Q: How does a small protein grip a surface where hydrophobic side chains lie among charged ones? This site, on 5-formyltetrahydrofolate cyclo-ligase from Bursaphelenchus, has a helix bearing leucines, lysines and glutamate beside an acidic loop.

The target sequence is: MTLKAAKKLLRKEMATKLAQISEDEIDRQSKAVFDKVRSAEWFVQSQRISIYVNTAGEIKTDEIIKLALLENKEVFIPWFQKGNPKMFMVQINSVKEFDDLKPTLWDIRQFESIDGRTTYDNTGPLNLILAPGVAFTRSGDRLGHGMGFYDKFFREHNLNFPNATAPYRVALALNEQILEEVPVEDTDVKINLVLTADD

The starting minibinder, 88 residues long, is: MSEEEKEKKKEEKKKLASKFLTLHIRAVKSLDREDIEKALSVLKKLVSEEDYEKARSALDSIEGDDEEAFEKLLDKIAEIMSEFIEKQ

Modelled complex:
């Protein structure tokens, strides 16, 4: 119970803290992170990538998604359905499809429907997951928004592809999201790299 | 109070809130009286005397290293801090 209370408290504080960051500062940090991602070996060599679509107060992923598509990588973005605990990773095939996305659940841009669309598990394992979060430590502890979607997704990937190399997990974070301590459970999956504008 | 002094005071409260959160998480992980004491010392600087005294009195009433009691106290402290954040 105390761990749950600590998580709730930190989410509340971070929401207040992140709401105070100007859009210009988010843009500056997002540009710095983009420049690091595009030149990183783990991005350059990856072919099948899950990339979150940002909401307010997150590192922006629009340019990363577009770059991956223009480089002919297979790109998968989250899709959420109200009342469904499963997050789907749905293939997006073009910059035009991305630009046409509209905000829906939780103000997250996503497809209106996934009927007839490919999910990653239908075509193979992922190489790379670019993940969001509320707060992180440099060592890879991660606090999410409380729905457990990414922790379940990481576990589901391992179950779907137990013989494949696990995807490299990179969190994209604002400098303000890096903390000395983050409340995590032993079963929470660590992030391999937490990437910020400042490092 | 000048605008410069208001901004400095706001910044100091943000630093104290961040320090409290770090210490609270450590106390949750350790369930050690010493870590709870450290978290309370920062809480005293942030919240009302009434709210601080509630947490202080609760800790003083716990004998020894009763981890279940420490957990309940740490939950209460989180509630106190949560309400403080809402008022900001």
């Amino acid at each position: 119970m105390t761990l749950k209370a600590a998580k709730k408290l930190l989410r509340k504080e971070m929401a207040t803290k992140l709401a105070q960051i100007s859009e210009d500062e988010i843009d500056r940090q997002s540009k710095a992170v983009f420049d690091k991602v595009r030149s990183a070996e783990w991005f350059v060599q990856s072919q099948r990538i899950s990339i979150y679509v940002n909401t307010a107060g997150e590192i922006k992923t629009d340019e990363i998604i577009k770059l991956a598509l223009l480089e002919n990588k297979e790109v998968f973005i989250p899709w959420f359905q109200k009342g469904n605990p499963k997050m789907f990773m749905v293939q997006i095939n073009s910059v035009k499809e991305f630009d046409d996305l509209k905000p829906t659940l939780w103000d997250i841009r996503q497809f209106e429907s996934i009927d007839g669309r490919t999910t990653y598990d239908n075509t193979g394992p992922l190489n790379l997951i670019l993940a969001p979060g509320v707060a992180f430590t440099r060592s890879g502890d991660r606090l999410g928004h409380g729905m457990g979607f990414y922790d379940k997704f990481f576990r589901e990937h391992n179950l779907n592809f137990p013989n494949a190399t696990a995807p490299y997990r990179v969190a994209l974070a604002l400098n303000e999201q890096i903390l000395e301590e983050v409340p995590v459970e032993d079963t929470d999956v660590k992030i391999n790299l937490v990437l910020t504008a400042d490092d | 109070m000048s605008e410069e002094e208001k901004e400095k005071k706001k910044e100091e409260k943000k630093k104290l809130a961040s320090k409290f959160l770090t210490l609270h998480i450590r106390a949750v992980k350790s369930l050690d009286r010493e870590d709870i004491e450290k978290a309370l010392s920062v809480l005293k600087k942030l919240v009302s005397e009434e709210d601080y005294e509630k947490a202080r009195s609760a800790l003083d009433s716990i004998e020894g290293d009763d981890e279940e009691a420490f957990e309940k106290l740490l939950d209460k402290i989180a509630e106190i801090m949560s309400e403080f954040i809402e008022k900001q």

A: The binder uses helices 1 and 4. Both meet the target helix running from Thr2 to Gln20, and helix 1 also reaches the target loop from Glu180 to Pro183. All structures here, and all verdicts on binding, come from computation rather than measurement. Each candidate is built on and compared with the template, the best design so far.

Q: The binder's Arg26 forms salt bridges with target Glu180 and Glu181 and rests against the latter. What does Arg26Asn do?

A: It is strongly disfavored by the calculation, and no reliable binding arrangement emerges. A short, neutral asparagine probably cannot replace a long cation spanning two carboxylates.

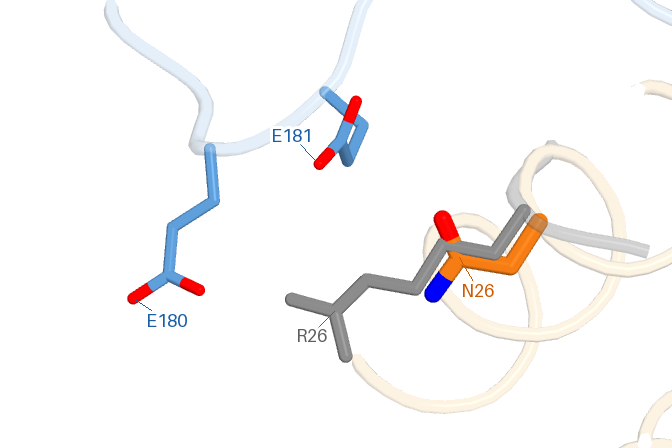
Arg26Asn near target Glu180 and Glu181, with the old side chain gray, the new one orange and target residues blue. Throughout, dashed lines are the polar contacts of just the one model drawn; a bond that most other predictions lack is treated as absent in the text.

Q: What about Glu71His + Leu74Ile? Glu71 lies against target Thr2, which Leu74 only grazes.

A: This candidate is expected to be a weaker binder. Both new side chains contact Thr2, and His71 and the binder's Asp75 gain hydrogen bonds to it, so the contacts do not explain the decline.

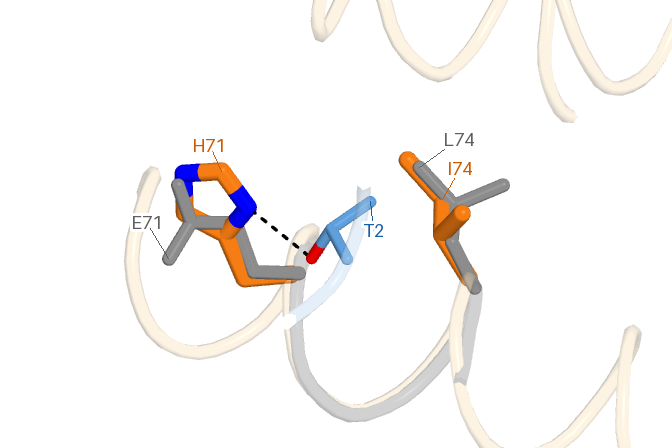
Glu71His + Leu74Ile beside target Thr2.

Q: Lys29 pairs with target Glu181 and hydrogen-bonds to the backbone of Val182, while Ala78 skims target Ala5 and Leu9. How does Lys29Ile + Ala78Met fare?

A: It is predicted to be very damaging, leaving the binder's placement uncertain. Isoleucine cannot make lysine's polar links, and methionine may crowd the target helix; either could be responsible.

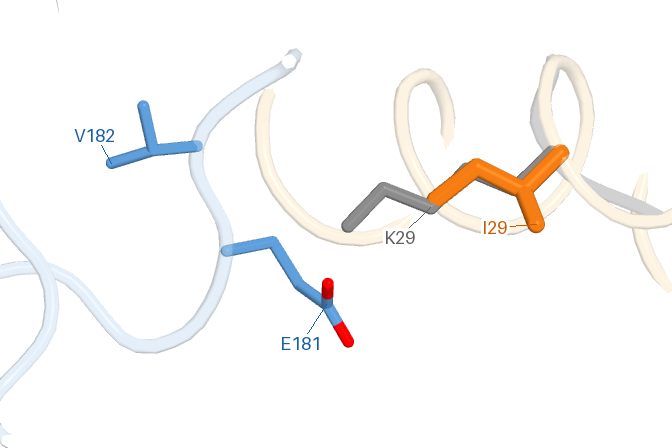
Lys29Ile, overlaid on the earlier design's pose, with target Glu181 and Val182.

Q: And Val28His + Ser82Gln? Val28 sits against target Thr2 and Leu3, and Ser82 hydrogen-bonds to target Lys12.

A: The pair is computed to be highly unfavorable, with no dependable model of the complex. Both side chains grow, so crowding is plausible, though their effects cannot be separated.

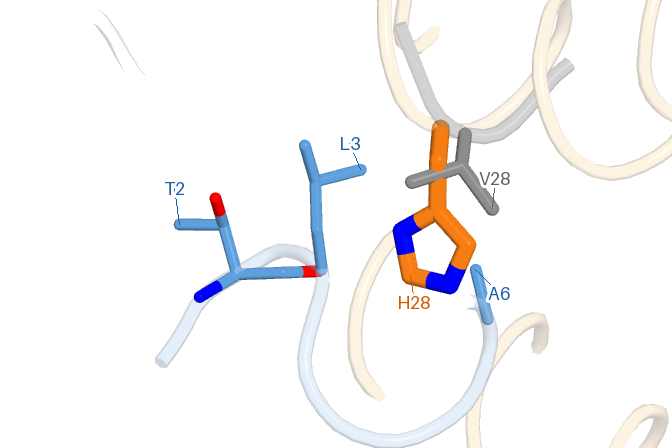
Val28His with target Thr2, Leu3 and Ala6.

Q: Lys76 has no lasting contact with the target, whereas Glu86 leans on target Lys12 and forms a salt bridge with it. What comes of Lys76Leu + Glu86Asp?

A: The calculation favors it, and both swaps enter the template. Asp86 keeps the salt bridge without the packing, and Leu76 makes no steady target contact either. A shorter acid may lose less freedom on pairing, or leucine may stabilize helix 4, but neither swap can be credited alone.

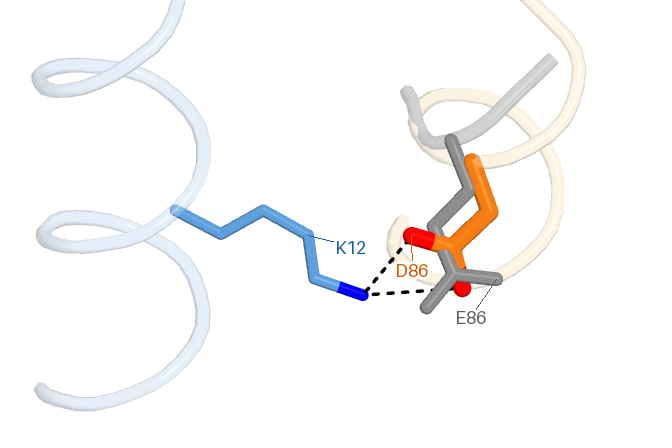
Glu86Asp facing target Lys12.

Q: With Asp86 now paired to target Lys12, what happens with Asp86Trp?

A: A much weaker binder is expected. Tryptophan lies against Lys12 but cannot form the salt bridge, suggesting that charge matters more here than contact area.

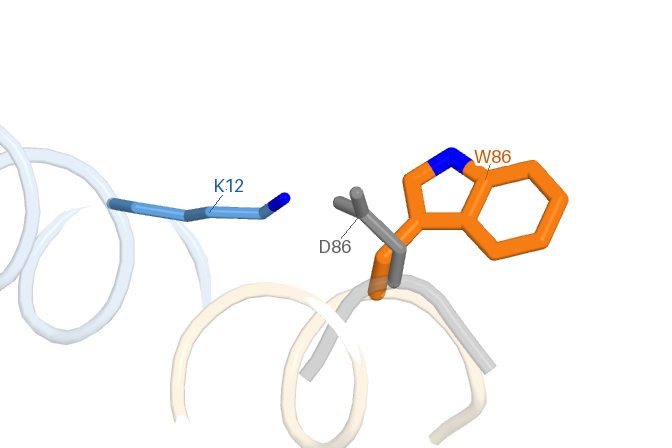
Asp86Trp beside target Lys12.

Q: In this template Glu71 only brushes target Thr2, and Asp75 rests on it. What about Glu71Gln + Asp75Tyr?

A: The swaps are predicted to be tolerated, with no clear gain, so the template stays. Gln71 makes a backbone hydrogen bond with Thr2, and Tyr75 settles against target Ala5. Neither acid appears essential.

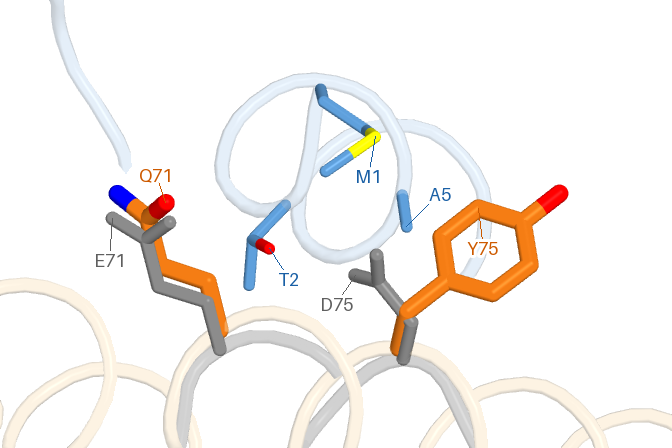
Glu71Gln + Asp75Tyr with target Met1, Thr2 and Ala5.

Q: How about Asp75Tyr + Met81Thr, where Asp75 touches target Thr2 and Met81 covers target Leu9?

A: That combination is heavily disfavored by the calculation and yields no trustworthy placement. Since Tyr75 is tolerated alongside Gln71, suspicion falls on the short, polar threonine leaving Leu9 uncovered, although that swap is not examined alone.

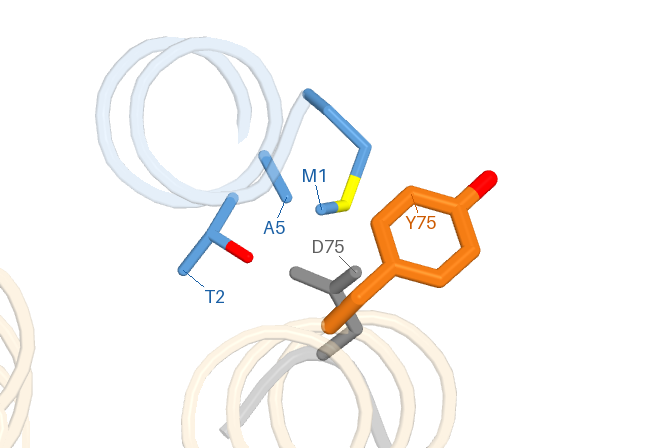
Asp75Tyr with target Met1, Thr2 and Ala5.

Q: Arg26 still bridges target Glu180 and Glu181. What does Arg26His give?

A: It is computed to be very unfavorable. Histidine hardly reaches Glu181, and target Val182 loses both its contact with binder Ile25 and its hydrogen bond from binder Lys29. Like asparagine, histidine is shorter and largely uncharged, which suggests that arginine's reach and charge hold this loop against the binder.

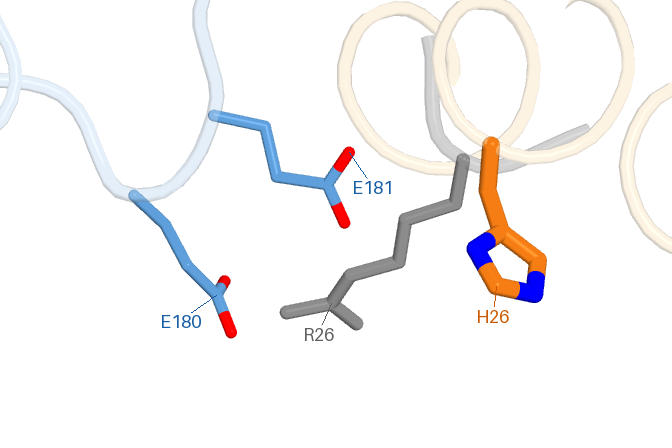
Arg26His near target Glu180 and Glu181.

Q: Phe20 is at the fringe of target Leu9, and Ile85 lies across target Lys12 and Glu13. What is the verdict on Phe20Arg + Ile85Val?

A: The prediction is severe damage, with no well-defined complex. Arginine might disturb the binder's own packing, or valine might cover too little of the two target side chains.

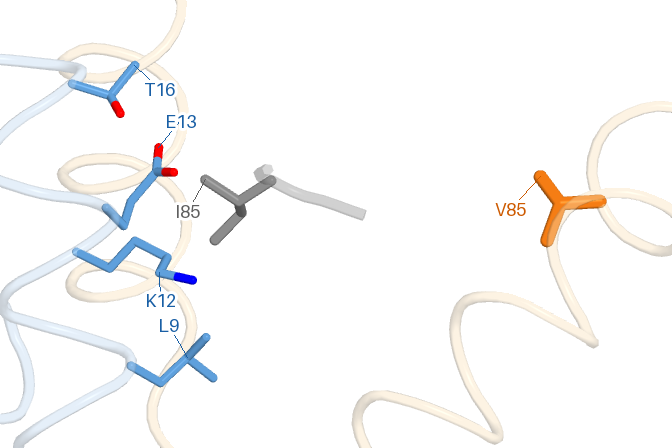
Ile85Val, overlaid on the earlier design's pose, with target Leu9, Lys12, Glu13 and Thr16.

Q: Lys14 hydrogen-bonds to target Gln20, and Asp75 contacts target Thr2. How does Lys14His + Asp75Val compare?

A: It is computed to be about neutral and is not adopted. His14 keeps the Gln20 bond and adds contact with target Thr16, while Val75 still meets Thr2. Binder Lys29 loses its bond to the target's Val182 backbone, so gains and losses may cancel.

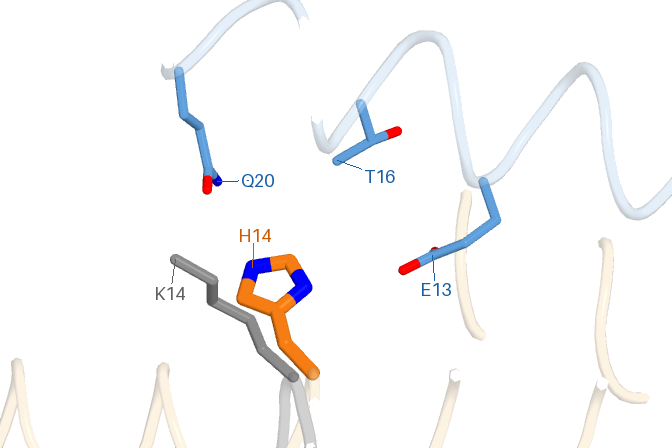
Lys14His with target Glu13, Thr16 and Gln20.

Q: And Lys13Asn + Glu71Ala? The binder's Lys13 has no consistent target partner, and Glu71 just grazes target Thr2.

A: Predicted binding is essentially unchanged, and the template remains. Asn13 likewise finds no partner and Ala71 grazes Thr2, so these side chains probably contribute little in this setting.

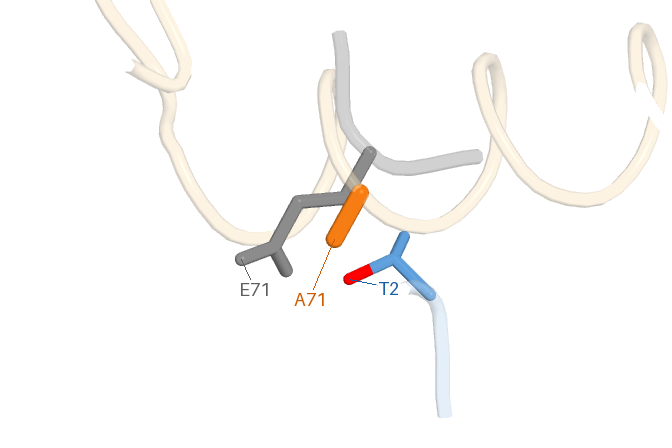
Glu71Ala beside target Thr2.

Q: Ala17 makes only glancing contact with target Glu13, as Glu71 does with target Thr2. What about Ala17Val + Glu71Lys?

A: This is predicted to be advantageous and becomes the template. Val17 presses against Glu13, while Lys71 lies along Thr2 and makes a backbone hydrogen bond with it. Closer packing at either position could account for the gain.

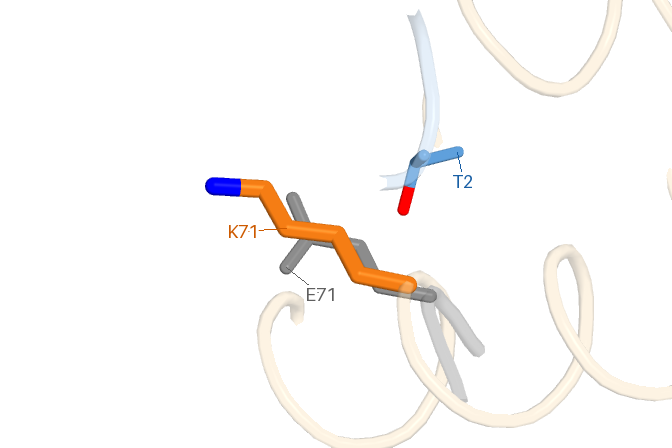
Glu71Lys beside target Thr2.

Q: What follows from Asp75Glu + Ala78Gly? Asp75 rests on target Thr2, and Ala78 lightly touches target Ala5 and Leu9.

A: The candidate is disfavored by the calculation. Glu75 keeps the Thr2 contact and hydrogen-bonds to the backbone of target Met1, while Gly78 only skims Leu9. Glycine's tendency to loosen helices may outweigh the added bond.

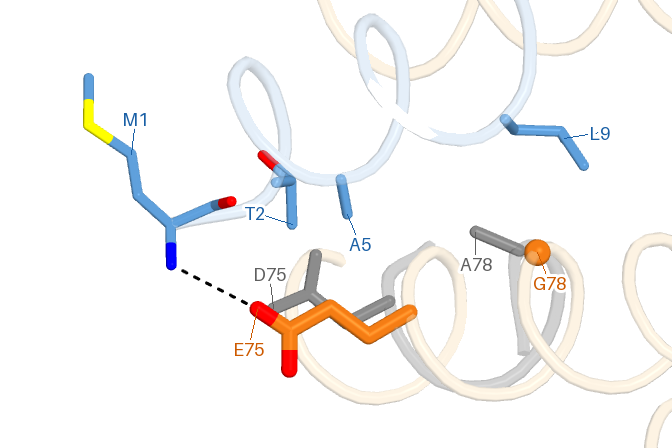
Asp75Glu + Ala78Gly with target Met1, Thr2, Ala5 and Leu9.

Q: Ile25 nestles against target Glu181, Val182 and Pro183. How does Ile25Glu do?

A: It is expected to be a far weaker binder, and its position on the target is unresolved. The swap likely puts a negative charge into a hydrophobic contact next to an already acidic loop.

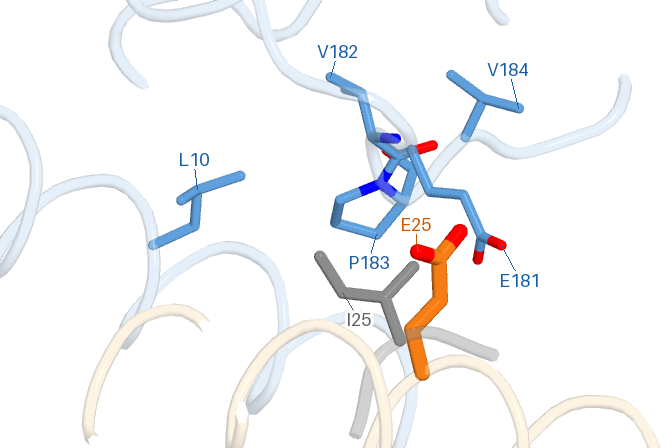
Ile25Glu with target Leu10, Glu181, Val182, Pro183 and Val184.

Q: Leu21 sits against target Leu9 and Glu13. What does Leu21Met change?

A: It is computed to be favorable and joins the template. Met21 keeps both contacts and also reaches target Leu10, probably because its longer, flexible chain extends further into the hydrophobic patch.

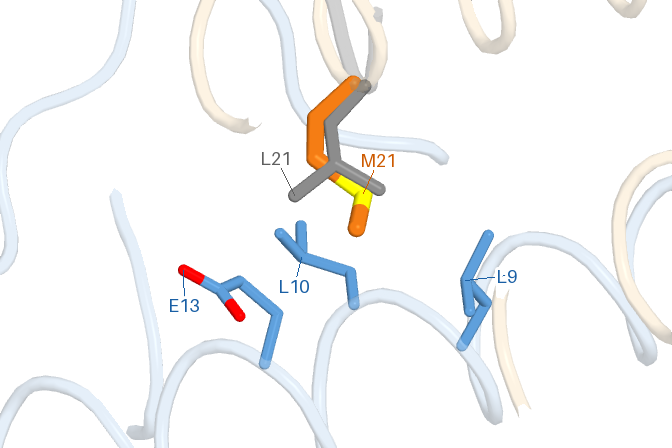
Leu21Met with target Leu9, Leu10 and Glu13.

Q: What about Ile25Leu, where isoleucine meets target Glu181, Val182 and Pro183?

A: The calculation strongly disfavors it. Leucine touches the same residues, but binder Val28 loses target Leu3, and binder Lys29 loses its bond to the Val182 backbone. Moving the side chain's branch point may shift how helix 1 sits.

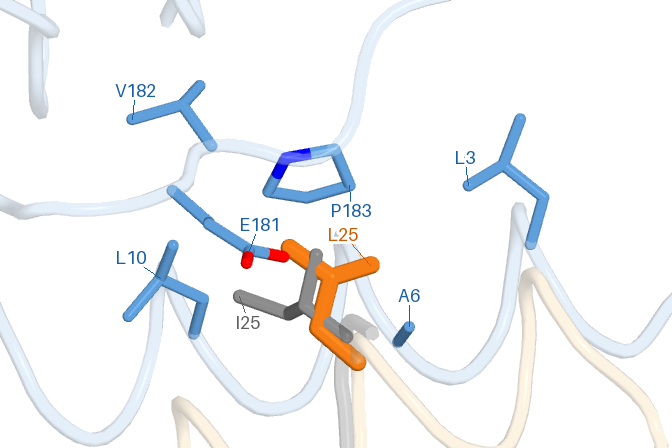
Ile25Leu with target Leu3, Ala6, Leu10, Glu181, Val182 and Pro183.

Q: And Val17Ala + Ile25Met? Val17 contacts target Glu13, and Ile25 that same stretch of target loop.

A: Together they are predicted to be highly damaging. Ala17 scarcely reaches Glu13, while Met25 retains the loop contacts. Lost packing at 17 may contribute, as may a poorer fit at 25, which would agree with the other swaps there.

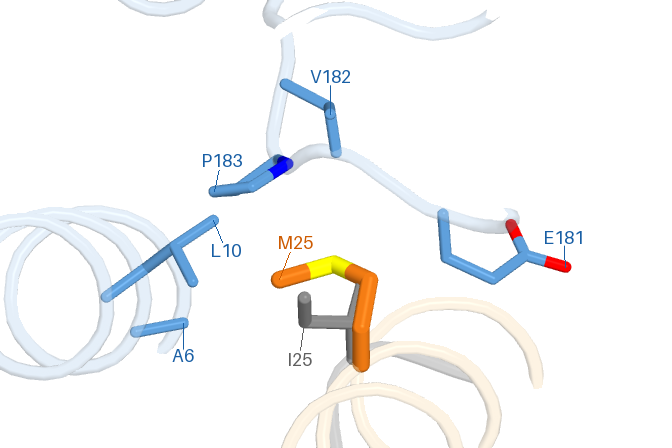
Ile25Met with target Ala6, Leu10, Glu181, Val182 and Pro183.

Q: Which design comes out best overall?

A: The one carrying Ala17Val + Leu21Met + Glu71Lys + Lys76Leu + Glu86Asp. It is expected to be a much stronger binder than the starting design, and its interface is predicted with confidence.

Its sequence is: MSEEEKEKKKEEKKKLVSKFMTLHIRAVKSLDREDIEKALSVLKKLVSEEDYEKARSALDSIEGDDEEAFKKLLDLIAEIMSEFIDKQ

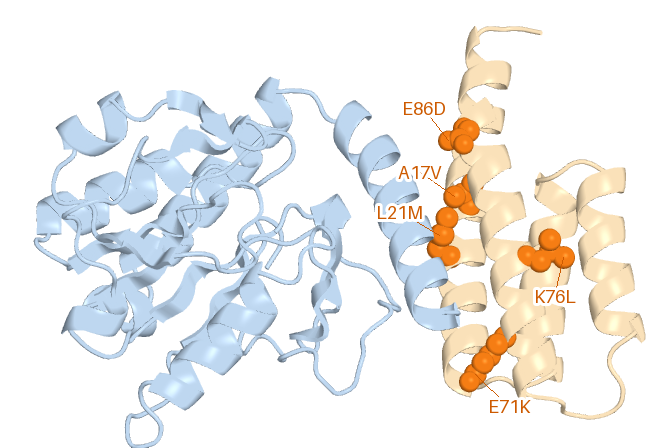
The whole final complex, with the target pale blue, the binder pale orange and side chains that differ from the start as orange spheres.

Q: So what does this target want from a binder?

A: At the target's acidic loop, the predictions favor long cations near a closely fitted hydrophobic residue: binder Arg26 for Glu180 and Glu181, probably Lys29 for Glu181 and the Val182 backbone, and isoleucine at 25.

Along the target helix, they favor binder Met21 across Leu9, Leu10 and Glu13, and an acid at 86 facing Lys12. Evidence from paired swaps also supports keeping the binder's nonpolar Val17, Phe20, Val28, Met81 and Ile85, along with the small Ala78 and Ser82. Binder positions 71 and 75, near target Thr2, accept more variety, with lysine and aspartate in the best design.

The predictions argue against shorter, neutral residues at 26, a bulky aromatic in place of the acid at 86, and charge or even leucine at 25. They also caution against judging a swap by its added hydrogen bonds, since a candidate can gain them and still be computed to bind less well.